User: The target is Anti-sigma factor antagonist, from Flavobacteriia, and the binder is a nanobody.

Target: MSFKFEITNNASALIFSIGGKINSSEDTEGLLTQLERELKNQKKQFLFEVSNLEYITSTGLNFFIRSLTRIRNAGGELVVCNMHGTVEKLFKISKLNEIFIICPTVEEGLIKINAQQA

Starting binder: QVQLQESGGGLVQAGGSLRLSCAASGTIDVIIDMGWYRQAPGKERELVAGIGLDGRTKYADSVKGRFTISRDNAKNTVYLQMNSLKPEDTAVYYCAVMEIVFRGNPGLKDYWGQGTQVTVSS

Reply: Structures and outcomes here all come from a structure prediction model; no assay has measured any of them.

User: Start with Pro106→Tyr/Gly107→Val, two neighbors in the binder's CDR3 loop. An aromatic ring replaces a rigid proline, and a branched side chain replaces a bare glycine. How does that design do?

Reply: It scores below the starting design, which stays the incumbent. The model cannot settle on how either version sits against the target, so no contact can be credited or blamed. All that can be said is that this added bulk, taken as a pair, is disfavored by the calculation.

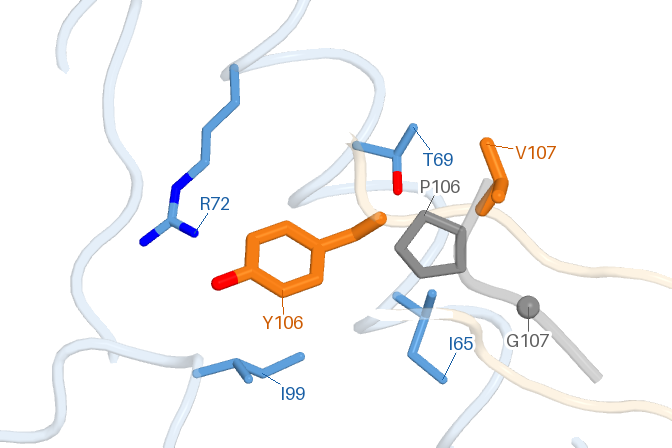
Pro106→Tyr and Gly107→Val on the binder, with old side chains gray, new ones orange, and the target's Ile65, Thr69, Arg72 and Ile99 blue. Only one of the repeated predictions is pictured each time, with dashes for its possible hydrogen bonds; the text goes by what most predictions agree on, which may be fewer bonds.

User: Next is Phe102→Trp/Pro106→Arg, also in CDR3. One aromatic gives way to a larger one, and proline to a long, positively charged side chain. What is the result?

Reply: The predicted effect is negative, and the starting design remains the incumbent. Neither version has a dependable placement, so the contacts at 102 and 106 are unknown before and after. The result cannot be divided between the larger ring and the new charge.

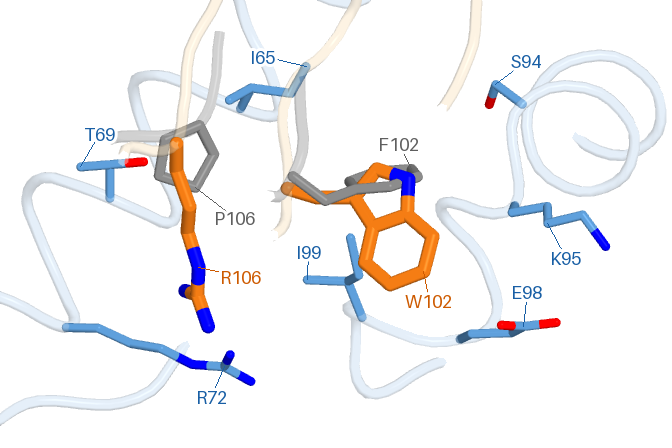
Phe102→Trp and Pro106→Arg on the binder, near the target's Ile65, Thr69, Arg72, Ser94, Lys95, Glu98 and Ile99.

User: What about Arg56→Ile/Phe102→Pro? The first edit is in CDR2 and swaps a charged side chain for a greasy one; the second takes the aromatic ring out of CDR3.

Reply: This design scores about level with the incumbent, so it is not carried forward. The binder still has no reliable predicted position, and the contacts cannot explain the tie. Two effects might cancel, or neither edit might matter much in so uncertain a pose.

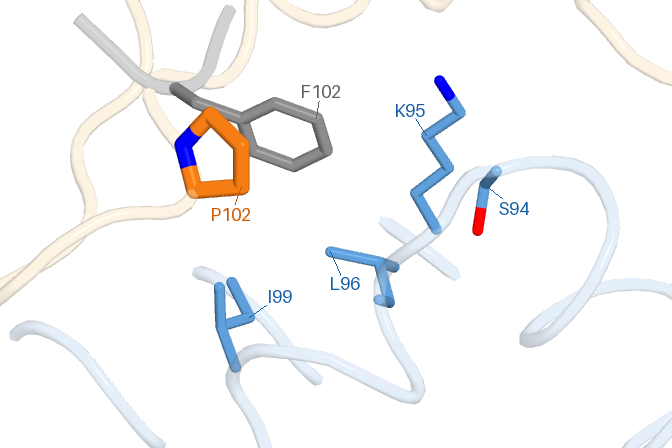
Phe102→Pro on the binder, near the target's Ser94, Lys95, Leu96 and Ile99.

User: And Phe102→Ala/Pro106→His? That trims position 102 to a single methyl group and puts a polar ring at 106.

Reply: It ranks below the incumbent, which stays unchanged. Once more the model gives no trustworthy contacts for either residue. Losing the large hydrophobic side chain at 102 may hurt, but the histidine arrives with it, so that remains a guess.

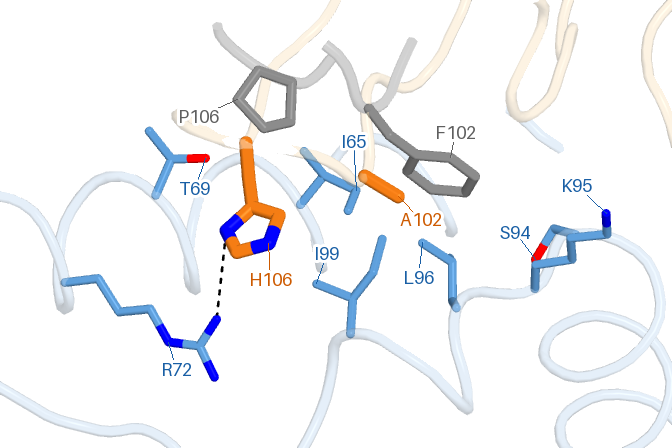
Phe102→Ala and Pro106→His on the binder, near the target's Ile65, Thr69, Arg72, Ser94, Lys95, Leu96 and Ile99.

User: Now a single edit, Leu53→Ile in CDR2. Size and greasiness hardly change; only the branching moves closer to the backbone. Does that register?

Reply: It does: the edit is favored by the calculation, and this design becomes the incumbent. Leu53 had no dependable placement, whereas Ile53 is modelled against the target's Ile93, in a helix. Two hydrophobic side chains suit each other there, though leucine is hydrophobic too, so the contact alone doesn't show why isoleucine does better.

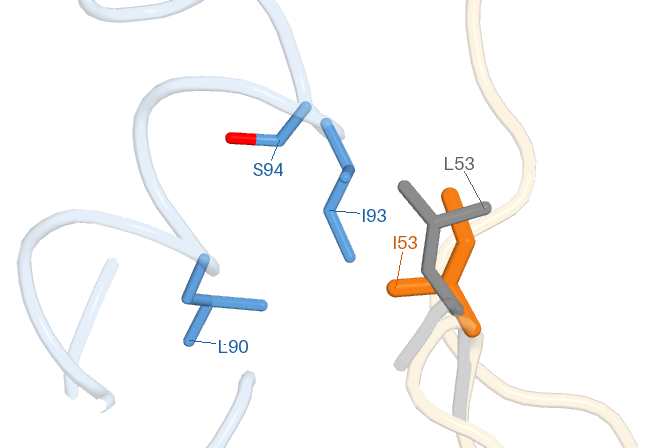
Leu53→Ile on the binder, near the target's Leu90, Ile93 and Ser94.

User: With Ile53 in place, take Phe102→Leu/Leu108→Met. Both are in CDR3, and both trade one hydrophobic side chain for another of a different shape.

Reply: The design scores far above the incumbent and replaces it. Phe102 lay against the target's Lys95 and Ile99, and the smaller Leu102 keeps both. Leu108 touched Asn62 and Ile65 on a target helix; Met108 keeps those and adds Ser58. The longer, flexible methionine probably helps it reach further, but the two edits came together, so neither can claim the large gain.

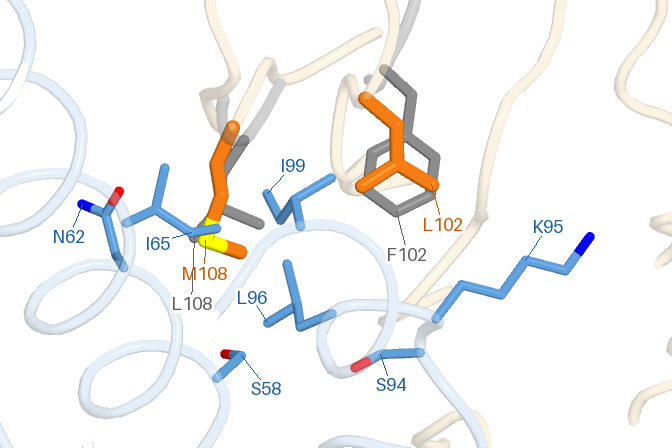
Phe102→Leu and Leu108→Met on the binder, near the target's Ser58, Asn62, Ile65, Ser94, Lys95, Leu96 and Ile99.

User: Does more polarity help? Asp33→His/Met108→Gln changes an acidic residue in CDR1 and the new methionine in CDR3.

Reply: The predicted effect is strongly negative, and the incumbent stands. In the incumbent, Asp33 hydrogen-bonds to the target's Ser58, and Met108 lies over Ser58, Asn62 and Ile65. With both replaced, the model loses its confident placement altogether. Giving up a hydrophobic side chain beside Ile65 is a likely part of the cost, but the loss of Asp33 can't be separated from it.

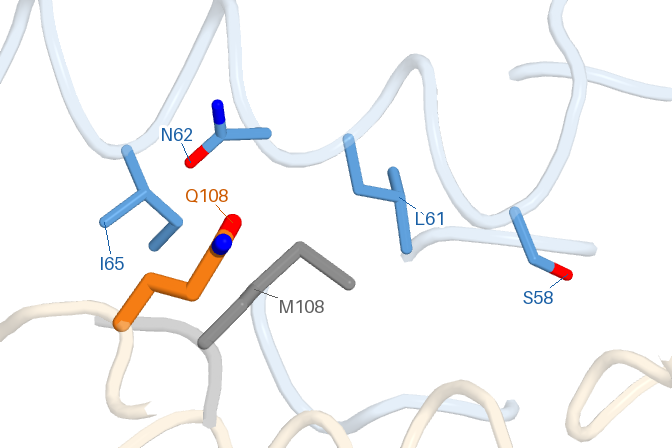
Met108→Gln on the binder, near the target's Ser58, Leu61, Asn62 and Ile65.

User: Then Asn105→Asp alone, in CDR3. The size is nearly the same, but a negative charge appears.

Reply: It scores about the same as the incumbent, which is kept. Asn105 only grazes the target's Asn73, and Asp105 makes no lasting contact. A position that contributes so little probably has little to lose, which fits the flat result.

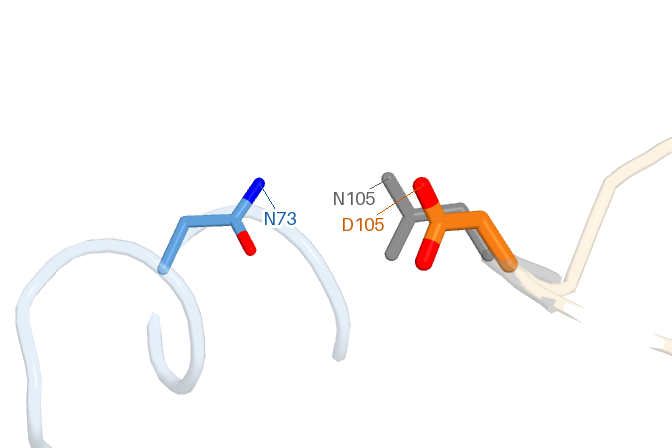
Asn105→Asp on the binder, near the target's Asn73.

User: Consider Ile32→Val/Gly107→Tyr. CDR1 loses one carbon, while CDR3 gains a large aromatic side chain.

Reply: This design is expected to enhance affinity over the incumbent, and it takes that place. Val32 keeps Ser58 of the target but gives up Leu61. Tyr107, like Gly107 before it, merely brushes Ile65. The visible gain is next door: Pro106 now rests on Ile65, and its backbone hydrogen-bonds to Thr69. The tyrosine may help settle the loop that way, but Val32 changed at the same time.

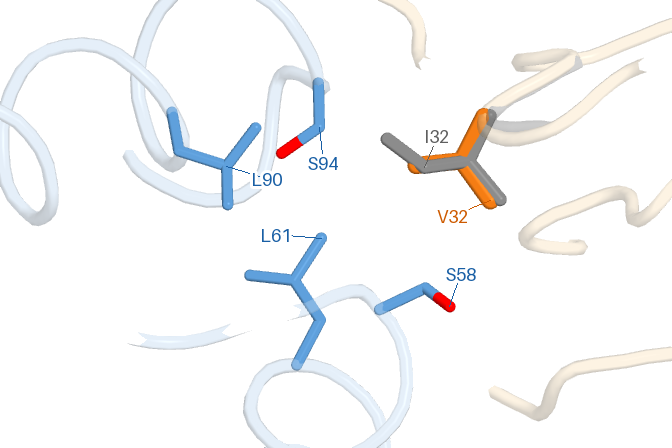
Ile32→Val on the binder, near the target's Ser58, Leu61, Leu90 and Ser94.

User: On that new incumbent, how does Val30→His/Arg56→Lys fare? CDR1 gets a polar ring, and CDR2 keeps its positive charge on a different side chain.

Reply: It is strongly disfavored by the calculation, so the incumbent holds. Val30 touched the target's Ser94 and Lys95; His30 keeps only Lys95. Arg56 lay against Tyr55, hydrogen-bonding to it and to the backbone of the target's Ile56. Lys56 still touches Tyr55 but makes neither hydrogen bond. Asp54 also loses Leu90, while Met108 gains Leu61. Positive charge alone evidently doesn't replace what arginine does here, though the histidine may share the blame.

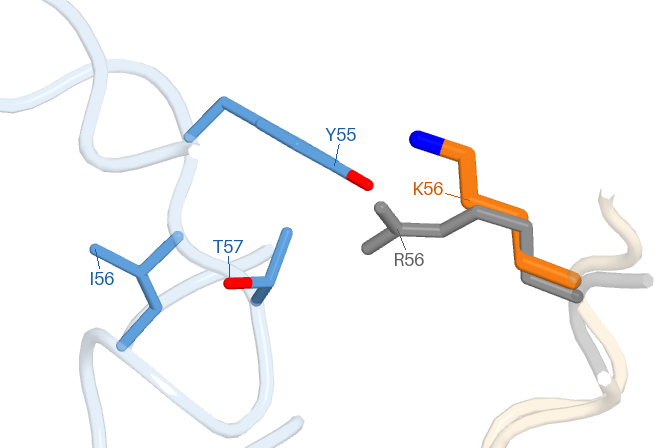
Arg56→Lys on the binder, near the target's Tyr55, Ile56 and Thr57.

User: Try Pro106→Asp by itself, then, a negative charge in place of the CDR3 proline.

Reply: It scores far below the incumbent, which stays. Pro106 had been touching the target's Ile65 and Ile99, with its backbone hydrogen-bonded to Thr69. Asp106 keeps none of this, and Leu102 loses Ile99 as well. Because this is the only edit, the large predicted loss belongs to it. A charged side chain is a poor match for two isoleucines, which is the likeliest reason.

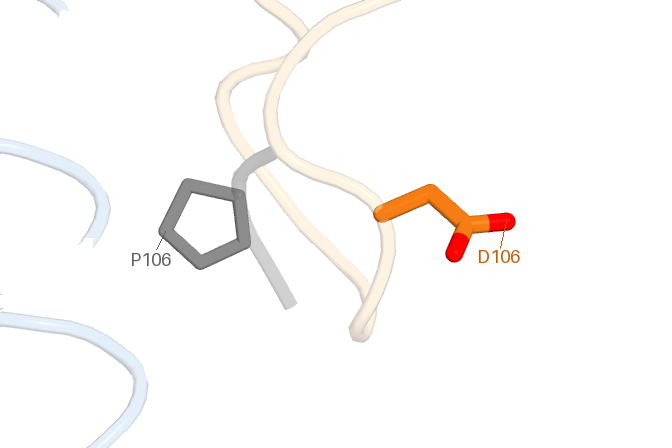
Pro106→Asp, with the old binder laid onto the new pose and no target residue close enough to be drawn.

User: What follows from Val32→His/Asp54→Leu? One edit adds polarity in CDR1, and the other removes a charge from CDR2.

Reply: The predicted effect is negative, and the incumbent is kept, even though both new residues touch more of the target. His32 holds Ser58 and adds Leu90; Leu54 holds Leu90 and adds Ile93. Met98 also gains Ser58, and Met108 gains Leu61. Against that, Arg56 loses its hydrogen bond to the backbone of the target's Ile56, and Ile100 loses both Ile65 and Leu96. Those losses may outweigh the gains, but the contacts don't say which edit causes them.

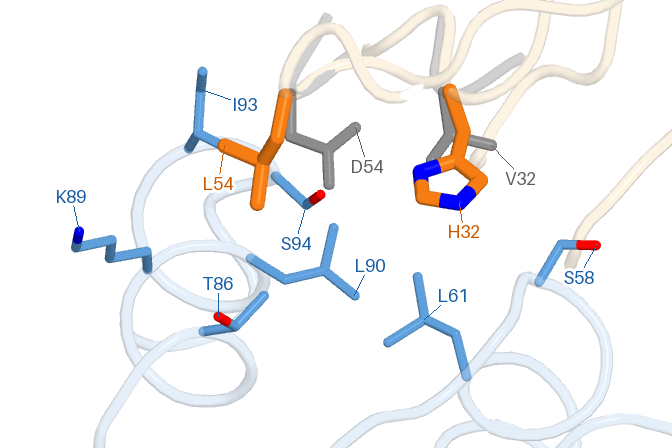
Val32→His and Asp54→Leu on the binder, near the target's Ser58, Leu61, Thr86, Lys89, Leu90, Ile93 and Ser94.

User: If not histidine, how about a large hydrophobic ring at 32? The design is Val32→Phe/Leu102→Met.

Reply: It, too, ranks below the incumbent. Phe32 spreads over the target's Ser58, Leu61, Leu90 and Ser94, where Val32 touches only Ser58. Met102 keeps Lys95 but exchanges Ile99 for Leu96, and Ile100 loses Ile65. The bulkier residues may disturb the CDR3 packing, but the pair leaves open which one is responsible.

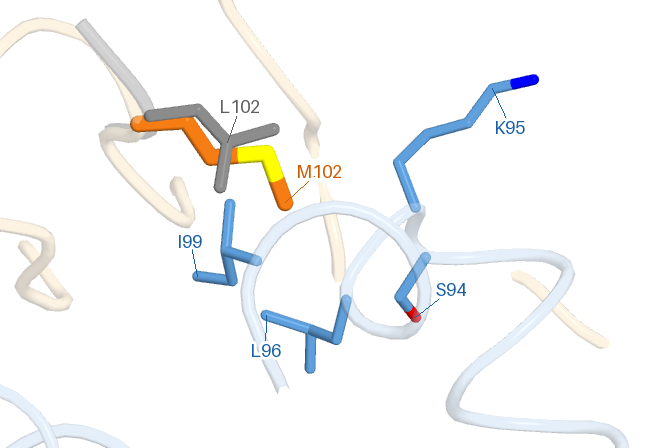
Leu102→Met on the binder, near the target's Ser94, Lys95, Leu96 and Ile99.

User: Next, Asp54→Met/Met108→Thr, which puts a long hydrophobic side chain into CDR2 and takes one out of CDR3.

Reply: Predicted affinity falls, and the incumbent remains. Met54 keeps the target's Leu90 and adds Lys89. Thr108 gains a hydrogen bond to Asn62 and still touches it, but no longer reaches Ile65. Met98 picks up Ser58, while Arg56 loses its bond to the backbone of Ile56. A short, partly polar threonine probably covers Ile65 less well than methionine, though Met54 may contribute to the drop.

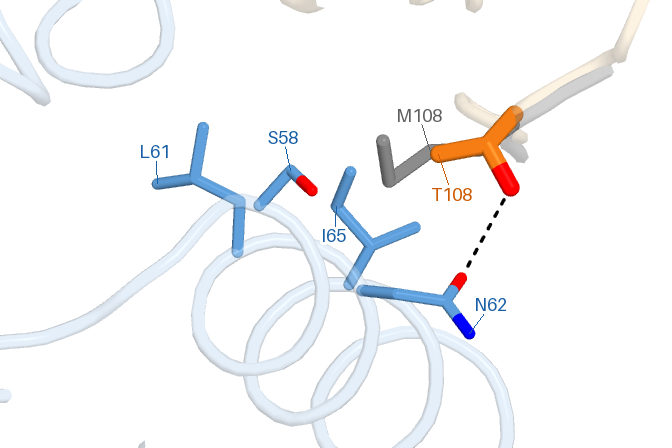
Met108→Thr on the binder, near the target's Ser58, Leu61, Asn62 and Ile65.

User: Val30→Ile/Arg56→His comes next: one extra carbon in CDR1, and a shorter ring in place of arginine in CDR2.

Reply: The calculation disfavors it, leaving the incumbent in place. Ile30 keeps both of Val30's contacts, the target's Ser94 and Lys95. His56 makes no steady contact, so both arginine hydrogen bonds and the packing on Tyr55 disappear. The contacts therefore point toward position 56, without proving that Ile30 is harmless.

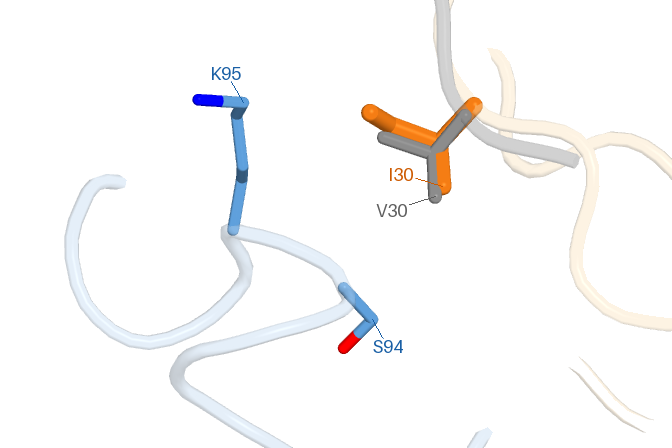
Val30→Ile on the binder, near the target's Ser94 and Lys95.

User: And Val30→Tyr/Ile100→Leu, an aromatic in CDR1 with a reshaped hydrophobic side chain in CDR3?

Reply: This one lands far below the incumbent, which does not change. Tyr30 gains a hydrogen bond to the backbone of the target's Ile93 and touches Ile93 and Ser94, but leaves Lys95. Leu100 keeps Leu96 and trades Ile65 for Ser94. Met108 gains Leu61, yet the backbone bond from Pro106 to Thr69 is gone. Tyrosine's bulk may push the loops out of place; the pair can't settle it.

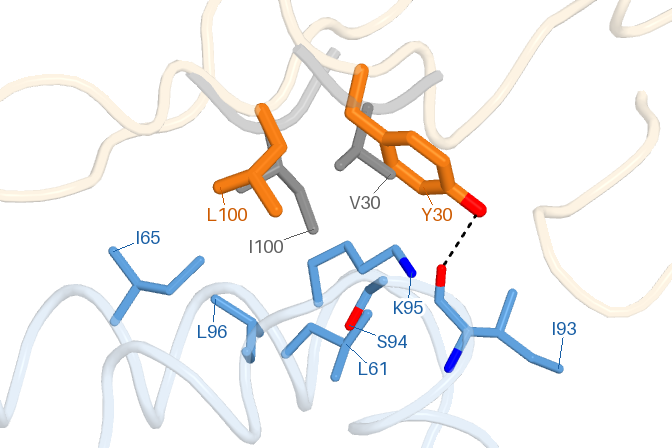
Val30→Tyr and Ile100→Leu on the binder, near the target's Leu61, Ile65, Ile93, Ser94, Lys95 and Leu96.

User: How about the gentler pair, Val30→Ile/Ile100→Val?

Reply: It still scores below the incumbent. Ile30 again matches Val30's contacts with the target's Ser94 and Lys95. Val100 stays on Ile65 but loses Leu96, and Met108 gains Leu61. Valine is one carbon smaller than isoleucine, which may explain the lost contact, although Ile30 could also play a part.

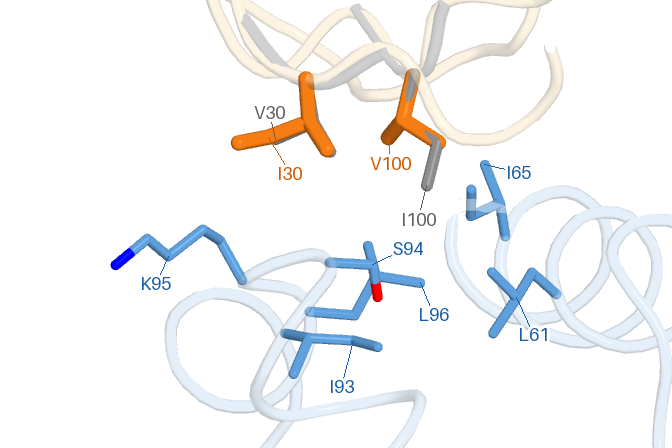
Val30→Ile and Ile100→Val on the binder, near the target's Leu61, Ile65, Ile93, Ser94, Lys95 and Leu96.

User: Which design is the overall best, then?

Reply: It is the incumbent that came from Ile32→Val/Gly107→Tyr, which also carries Leu53→Ile and Phe102→Leu/Leu108→Met. It scores far above the start, and its modelled interface is confident.

Final design: QVQLQESGGGLVQAGGSLRLSCAASGTIDVIVDMGWYRQAPGKERELVAGIGIDGRTKYADSVKGRFTISRDNAKNTVYLQMNSLKPEDTAVYYCAVMEIVLRGNPYMKDYWGQGTQVTVSS

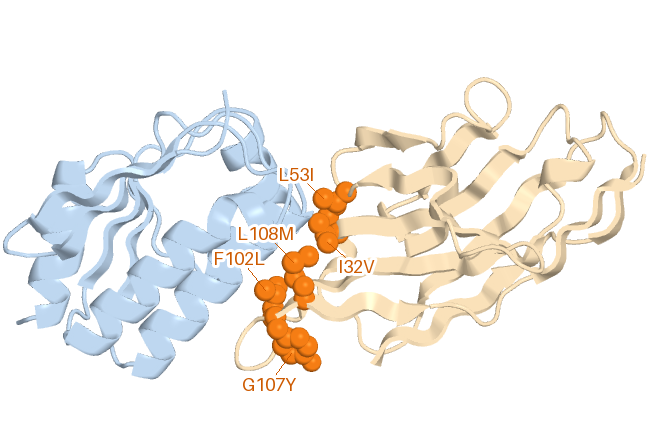
The whole final complex, with the target pale blue, the binder pale orange, and the side chains that differ from the start as orange spheres.

User: So what does this target want from a binder?

Reply: The predictions favor a mostly hydrophobic CDR3 laid against the target's helices, anchored by a few polar contacts at the edge. Ile100, Leu102, Pro106 and Met108 carry that surface, meeting Ile65, Leu96, Ile99 and their neighbors. The clearest lesson is at 106, where aspartate alone is very costly; tyrosine, arginine and histidine also sat in losing pairs. At 108, methionine is the best choice seen, and glutamine and threonine both came with losses, though never alone. Position 102 seems to want a medium-sized hydrophobic side chain, and 100 an isoleucine, again judging from pairs.

In CDR2, Ile53 suits Ile93, a gain seen in isolation. Arg56 appears valuable for its bonds to Tyr55 and the backbone of Ile56: lysine and histidine lose them in designs that score lower. Isoleucine there came out level, but only before the binder had a confident pose. Asp54 is best left alone, since leucine and methionine add contacts without a better score.

In CDR1, small valines at 30 and 32 are favored over the larger or more polar residues tried, and Asp33 is worth keeping for its hydrogen bond to Ser58. Position 105 tolerates a change to aspartate. Above all, avoid putting charge or polarity against the isoleucines, and don't count contacts as proof: several designs here gain some and are still predicted to bind less well.